# Shaping a Minibinder Interface on Degu Ribonuclease K6

Target, ribonuclease K6 from *Octodon degus*: MSKQFANKHIMTESKSCNTTRVPINQAMRKCKESNTFLHVSLKDVYKVCDSKPISCKNGAQLCHKSENLVGMTACNIKIKDETLEKCTYNEMKVNDYYTVACILPGSSTKLTPSHLD

Starting design, a 92-residue minibinder: QNDDDVAKLTLADKQILFYIVLSSPELKAAYRENGFSPKDYLNPAALRITVDYHLKEYPGLEDMFKERGLDPDTASLREAAETVYDFVLMVH

The site has two main parts. Helix 2 of the binder lies along target Ile103, His115 and the loop around Asn58. The binder's stretch from Glu57 to Asp63 meets target Met28, Arg29 and Lys30, and its helix 6 reaches between the two parts. All structures here are computed models, and every binding outcome is a prediction drawn from them, not a measurement.

## From helix 2 to the C-terminus

The first step combines Tyr19→Glu, Pro59→Ala, Asp63→Phe and Tyr85→Phe in the binder. Tyr19 packs on target Cys56, Asn58 and His115 and hydrogen-bonds to Asn58 and Asp117. Pro59 and Asp63 hold target Arg29, while Tyr85 touches target Met1 and Ile103. The complex is likely far looser than with the starting design, and no reliable pose emerges. Placing a carboxylate near target Asp117 and removing the Arg29 salt bridge could both contribute.

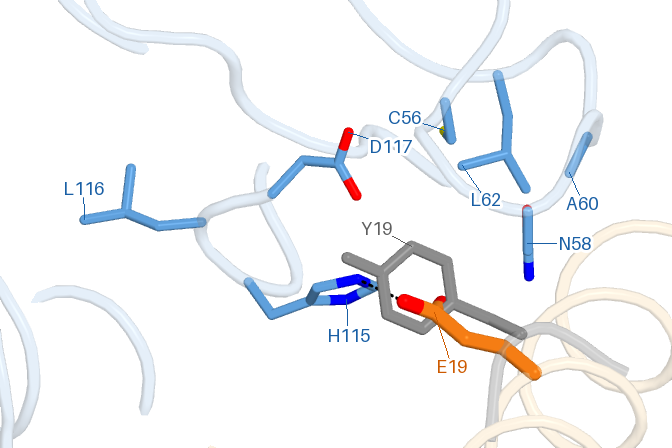
Tyr19→Glu near target Asn58, His115 and Asp117, with the old side chain gray, the new one orange and target residues blue. Each close-up shows one of several predicted models, with close polar atoms joined by dashes; the text counts only contacts that most of the models share.

His92→Leu changes the binder's last residue, whose backbone hydrogen-bonds to target His9. The variant is predicted to be a stronger binder and becomes the working design. Leu92 packs on target Met28 and bonds through its backbone to target Lys32, while binder Gln15 gains contact with target Ile103, and Ile16 and Val88 with target His115. Leucine plausibly suits the nonpolar methionine better than histidine does.

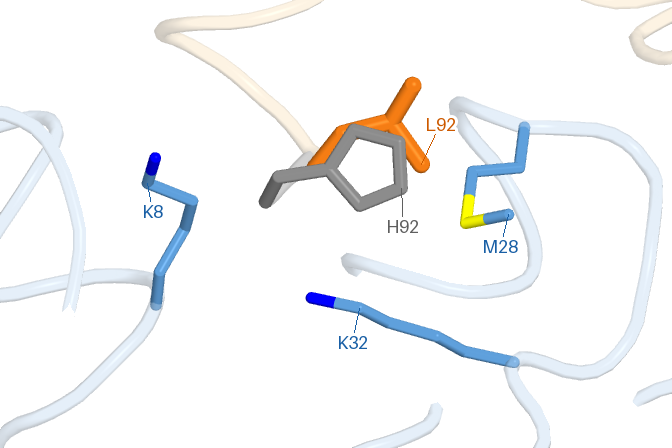
His92→Leu near target Lys8, Met28 and Lys32.

Phe87→Tyr adds a hydroxyl to a ring that rests on target Met28. Predicted binding is sharply reduced. The tyrosine only grazes target Ala27 and Met28, and binder Pro59 loses its backbone bond to target Arg29. This nonpolar spot may have no room for a hydroxyl.

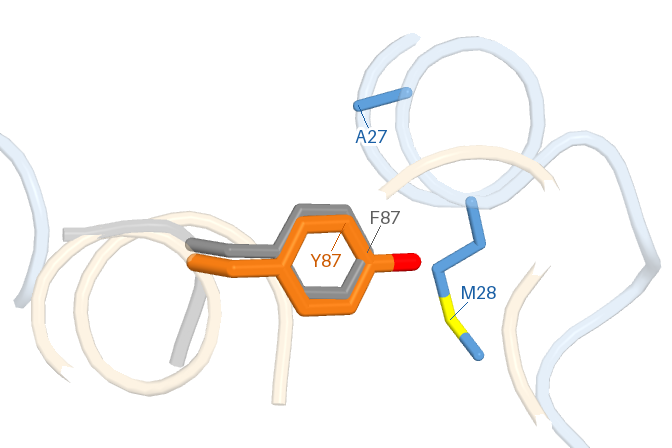
Phe87→Tyr near target Ala27 and Met28.

Next come Gln15→Lys, Ser23→Thr, Gly60→Ile and Leu92→Pro. The original residues respectively touch target Ile103, hydrogen-bond to Asn58, pair backbones with Met28, and contact Met28 and Lys32. Together the mutations are a large predicted setback, leaving no dependable pose. Isoleucine could crowd the close approach that glycine allows, and proline lacks an amide hydrogen, but neither is tested alone.

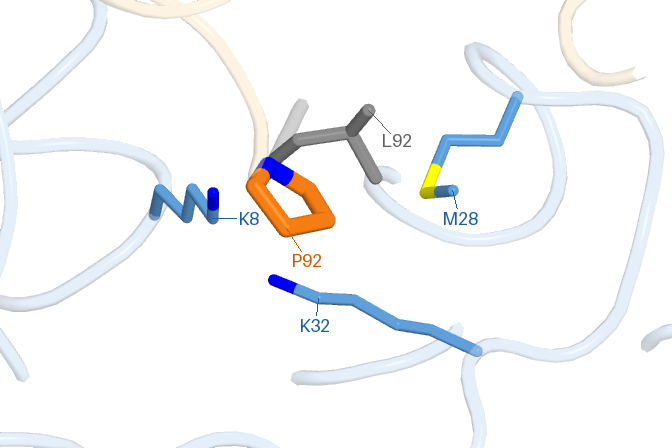
Leu92→Pro near target Lys8, Met28 and Lys32.

Thr83→Val alters a helix 6 residue with no lasting target contact. The computed verdict is neutral, and threonine stays. Valine also remains clear of the target. The contacts recently gained by binder Gln15, Ile16 and Val88 disappear, which suggests that they matter little.

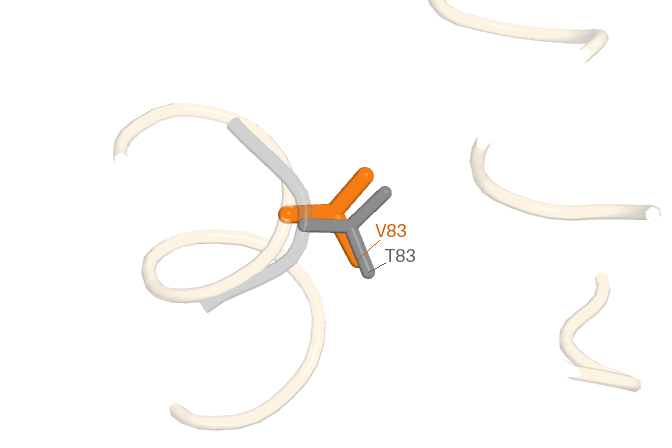
Thr83→Val, with no target residue close enough to draw.

## Around target Ile103 and the N-terminal helix

Ala12→Met enlarges a small binder residue that sits against target Ile103. In silico, this should lower affinity greatly. Methionine reaches target Met1, Ile103, Leu104 and Pro105, but binder Gln15 and Tyr85 lose Ile103. The longer side chain may wedge the surfaces apart.

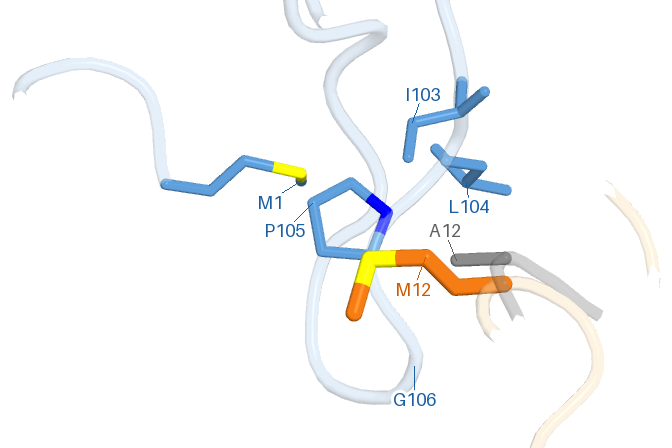
Ala12→Met near target Met1, Ile103, Leu104 and Pro105.

Ala12→Phe puts a ring at the same contact with target Ile103. The complex is likely much looser than with the working design. Phenylalanine touches target Ile103 and Leu104, yet Gln15 and Tyr85 again let go, and binder Leu22 leaves target Ala60. Both results suggest that space at position 12 is tight.

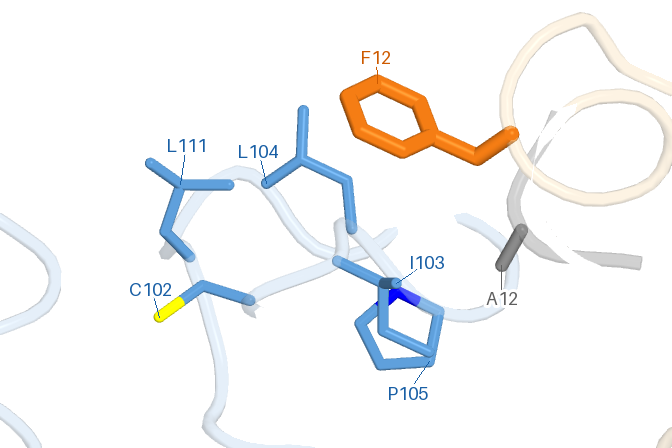
Ala12→Phe near target Ile103, Leu104 and Pro105.

Asp86→Tyr replaces a binder residue that merely brushes target Gln4. The variant is predicted to bind more weakly. Tyrosine finds no steady partner, and contacts shift elsewhere, with binder Asp63 no longer packing on target Arg29. The local contacts do not explain the decline.

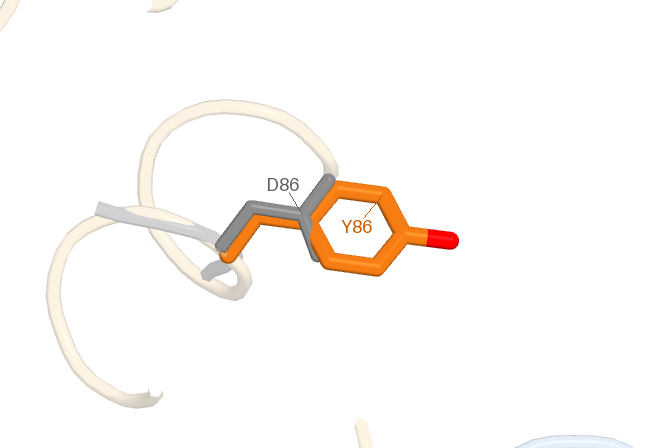
Asp86→Tyr, with no target residue close enough to draw.

## The Asn58 loop and the Met28 patch

The next step joins Tyr19→Trp, Glu57→Leu, Gly60→Asp and Tyr85→Lys. Tyr19 spans target Cys56, Asn58, His115 and Asp117, Glu57 forms a salt bridge with target Lys30, and Gly60 and Tyr85 meet target Met28 and Ile103 respectively. Modelled binding falls steeply. Tryptophan keeps Asn58 and His115 but loses the other two partners, Leu57 disengages, and Asp60 and Lys85 scarcely reach the target. The cost is probably shared among several lost contacts.

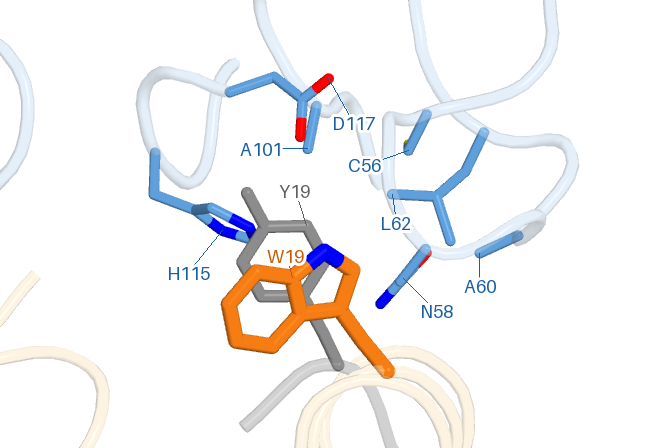
Tyr19→Trp near target Cys56, Asn58, His115 and Asp117.

Val91→Ala trims a side chain packed on target Ala27 and Met28, at a position whose backbone bonds to target Lys32. The change is a major predicted setback. Alanine retains Met28 and Lys32 but loses Ala27, and binder Tyr58 also slips off Met28. Valine's branches seem to fill space that supports the surrounding patch.

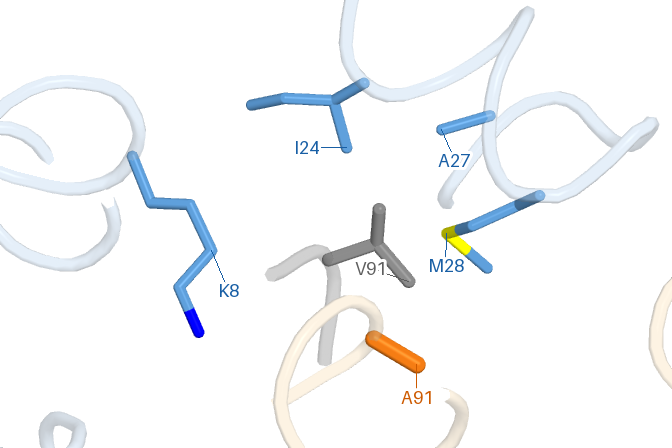
Val91→Ala near target Ile24, Ala27 and Met28.

Tyr19→Trp returns with Leu22→Ala, Glu57→His and Leu89→Lys. Alongside the contacts of Tyr19 and Glu57, this affects Leu22 on target Asn58 and Ala60, and Leu89 on target Ile103 and Ser114. The set is computed to be strongly destabilizing for binding. Tryptophan packs broadly but makes no hydrogen bonds, Ala22 loses Ala60, and His57 and Lys89 keep only backbone bonds. The ring's broad packing apparently cannot offset these combined losses.

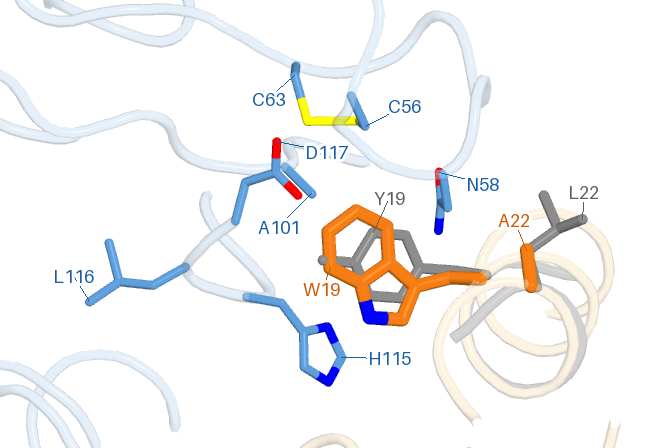
Tyr19→Trp and Leu22→Ala near target Cys56, Asn58, His115 and Asp117.

Glu57→Arg, Tyr58→Ala, Asp63→Asn and Val91→Glu alter both salt bridges, to target Lys30 and Arg29, and two side chains packed on target Met28. In silico, they should lower affinity. Arg57 and Ala58 lose contact, and Asn63 hardly meets Arg29. However, binder Glu91 pairs with Lys30 and binder Glu67 with Arg29, and these substitute bridges may limit the damage.

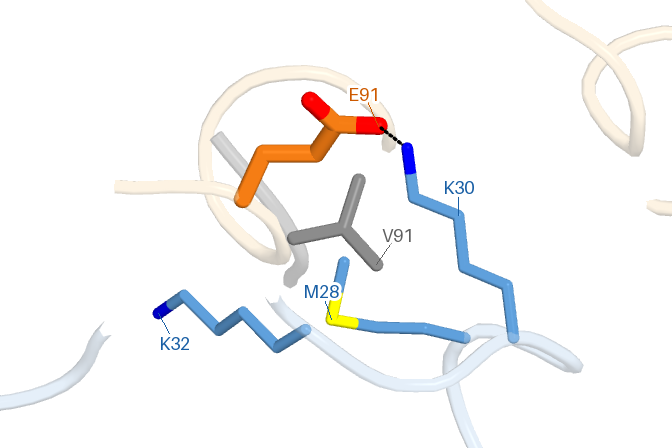
Val91→Glu near target Met28, Lys30 and Lys32, with the old binder overlaid on the new pose.

Leu22→Ile moves the branch point of a side chain lying on target Asn58 and Ala60. The complex is likely far looser than with the working design. Isoleucine keeps only Asn58, and binder Ala12, Gln15 and Ile16 lose contacts farther along helix 2. As with alanine here, Ala60 goes untouched, suggesting that leucine's reach matters.

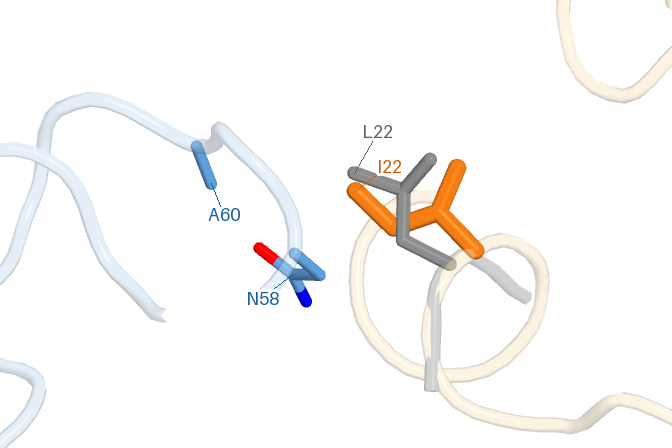
Leu22→Ile near target Asn58 and Ala60.

Ala12→Phe is then combined with Ser23→Thr, Glu57→Ile and Gly60→Ala, at positions facing target Ile103, Asn58, Lys30 and Met28 respectively. The variant is predicted to be a much weaker binder and adopts no trustworthy pose. Phe12 is already costly alone, so little can be concluded about the other three.

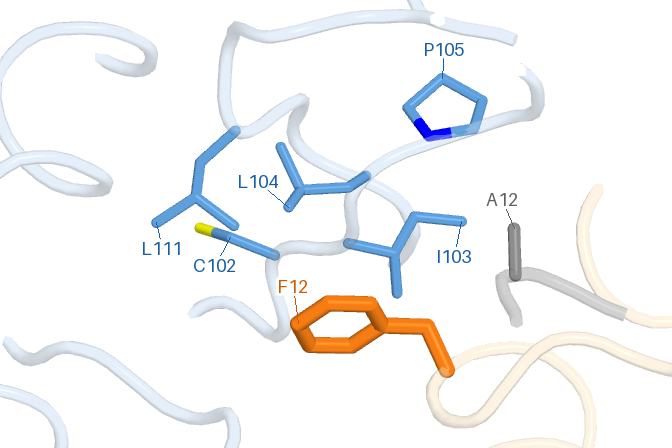
Ala12→Phe near target Cys102, Ile103 and Leu104.

Ser23→Glu, Glu57→Lys, Tyr58→Phe and Pro59→Ile change a hydrogen-bond partner of target Asn58 and three consecutive residues gripping target Met28, Arg29 and Lys30. Predicted binding is heavily reduced. Glu23 still bonds to Asn58, but the other three detach, and binder Gly60 loses its backbone bond to Met28. Repulsion between binder Lys57 and target Lys30 is one possible contributor.

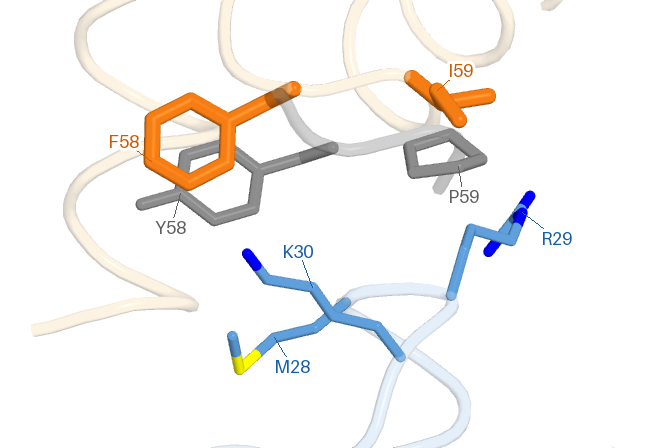
Tyr58→Phe and Pro59→Ile near target Met28, Arg29 and Lys30.

## Helix 6 and the surrounding binder surface

The following step introduces Phe18→Glu, Arg32→Lys, Asn34→Arg and Met90→Leu into the binder. Only Met90 approaches the target, lightly touching Gln4, Lys8 and Ala27. The set is a predicted improvement, and all four mutations enter the working design. Leu90 packs on target Ala27 and binder Tyr19 adds packing on target Asp117, while the other three new residues make no steady contact. A better fit at position 90 or a more polar surface at 18 may help, but their effects cannot be separated.

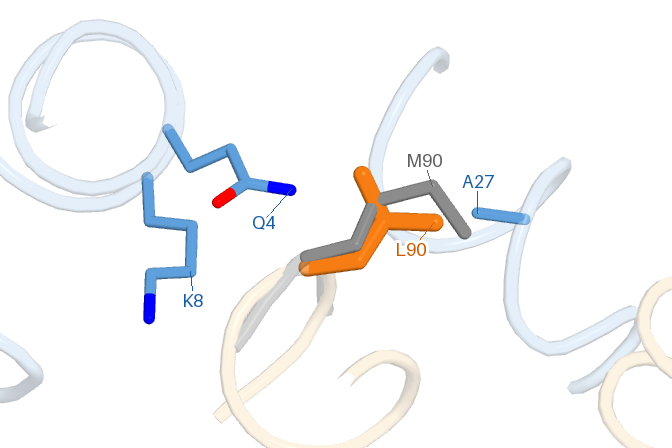
Met90→Leu near target Gln4, Lys8 and Ala27.

Asn43→Asp adds a negative charge to a binder loop that makes no stable target contact. The computed verdict is neutral, and asparagine is retained. Aspartate likewise has no partner, probably lying too far away to matter.

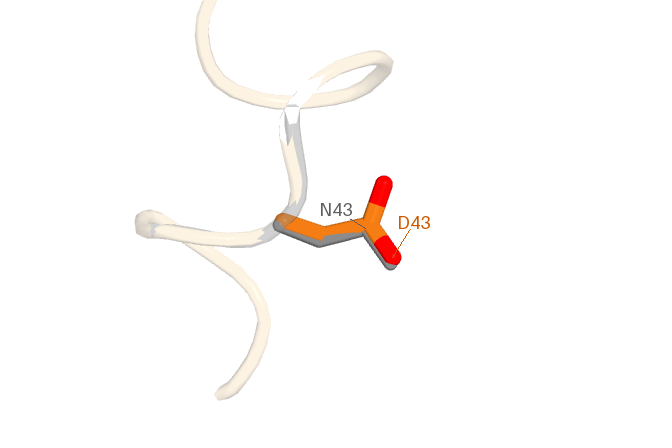
Asn43→Asp, with no target residue close enough to draw.

Val6→Ala shortens a helix 1 residue that does not engage the target. In silico, it should not appreciably alter affinity, and valine is kept. Alanine makes no contact either, consistent with a position outside the interface.

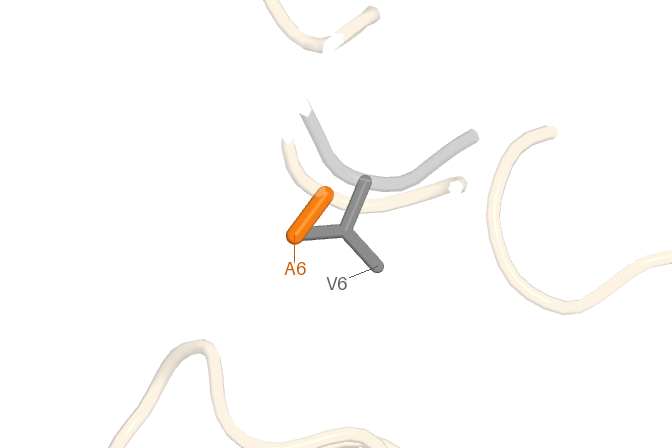
Val6→Ala, with no target residue close enough to draw.

## The interface as a whole

The best design overall carries Phe18→Glu, Arg32→Lys, Asn34→Arg, Met90→Leu and His92→Leu. It is predicted to bind far better than the starting design, with a confidently modelled interface.

Final design: QNDDDVAKLTLADKQILEYIVLSSPELKAAYKERGFSPKDYLNPAALRITVDYHLKEYPGLEDMFKERGLDPDTASLREAAETVYDFVLLVL

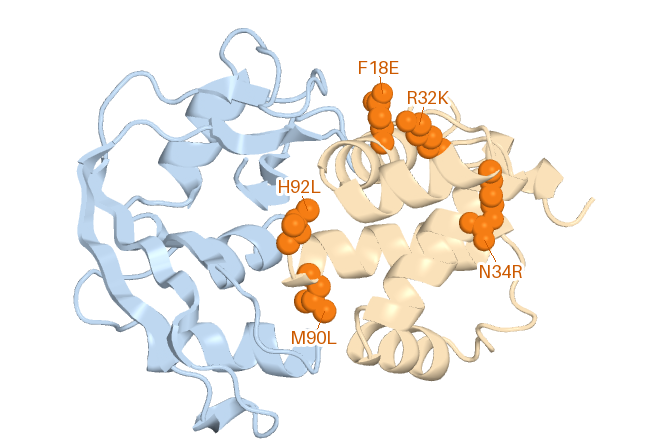
The final complex, with the target pale blue, the binder pale orange and the side chains that differ from the start as orange spheres.

The predictions favor closely fitted nonpolar side chains on this target. Single mutations support a small residue at binder position 12 against target Ile103, leucine at 22 against target Asn58 and Ala60, and Phe87 and Val91 on the target's Ala27–Met28 patch. Leucine is preferred to histidine at 92, although in the final model it contacts the target only through backbone bonds to His9 and Lys32. Leu90 adds packing on Ala27.

Less direct evidence, from combined mutations, favors keeping binder Tyr19 for packing and hydrogen bonding between target Asn58 and Asp117, and Tyr85 and Leu89 on target Ile103. It also favors acidic residues at 57 and 63 opposite target Lys30 and Arg29, with Tyr58, Pro59 and Gly60 between them. The changes to avoid are bulk at 12, isoleucine at 22, tyrosine at 86 or 87, truncation at 91, and combinations that strip the acids facing the target's basic loop.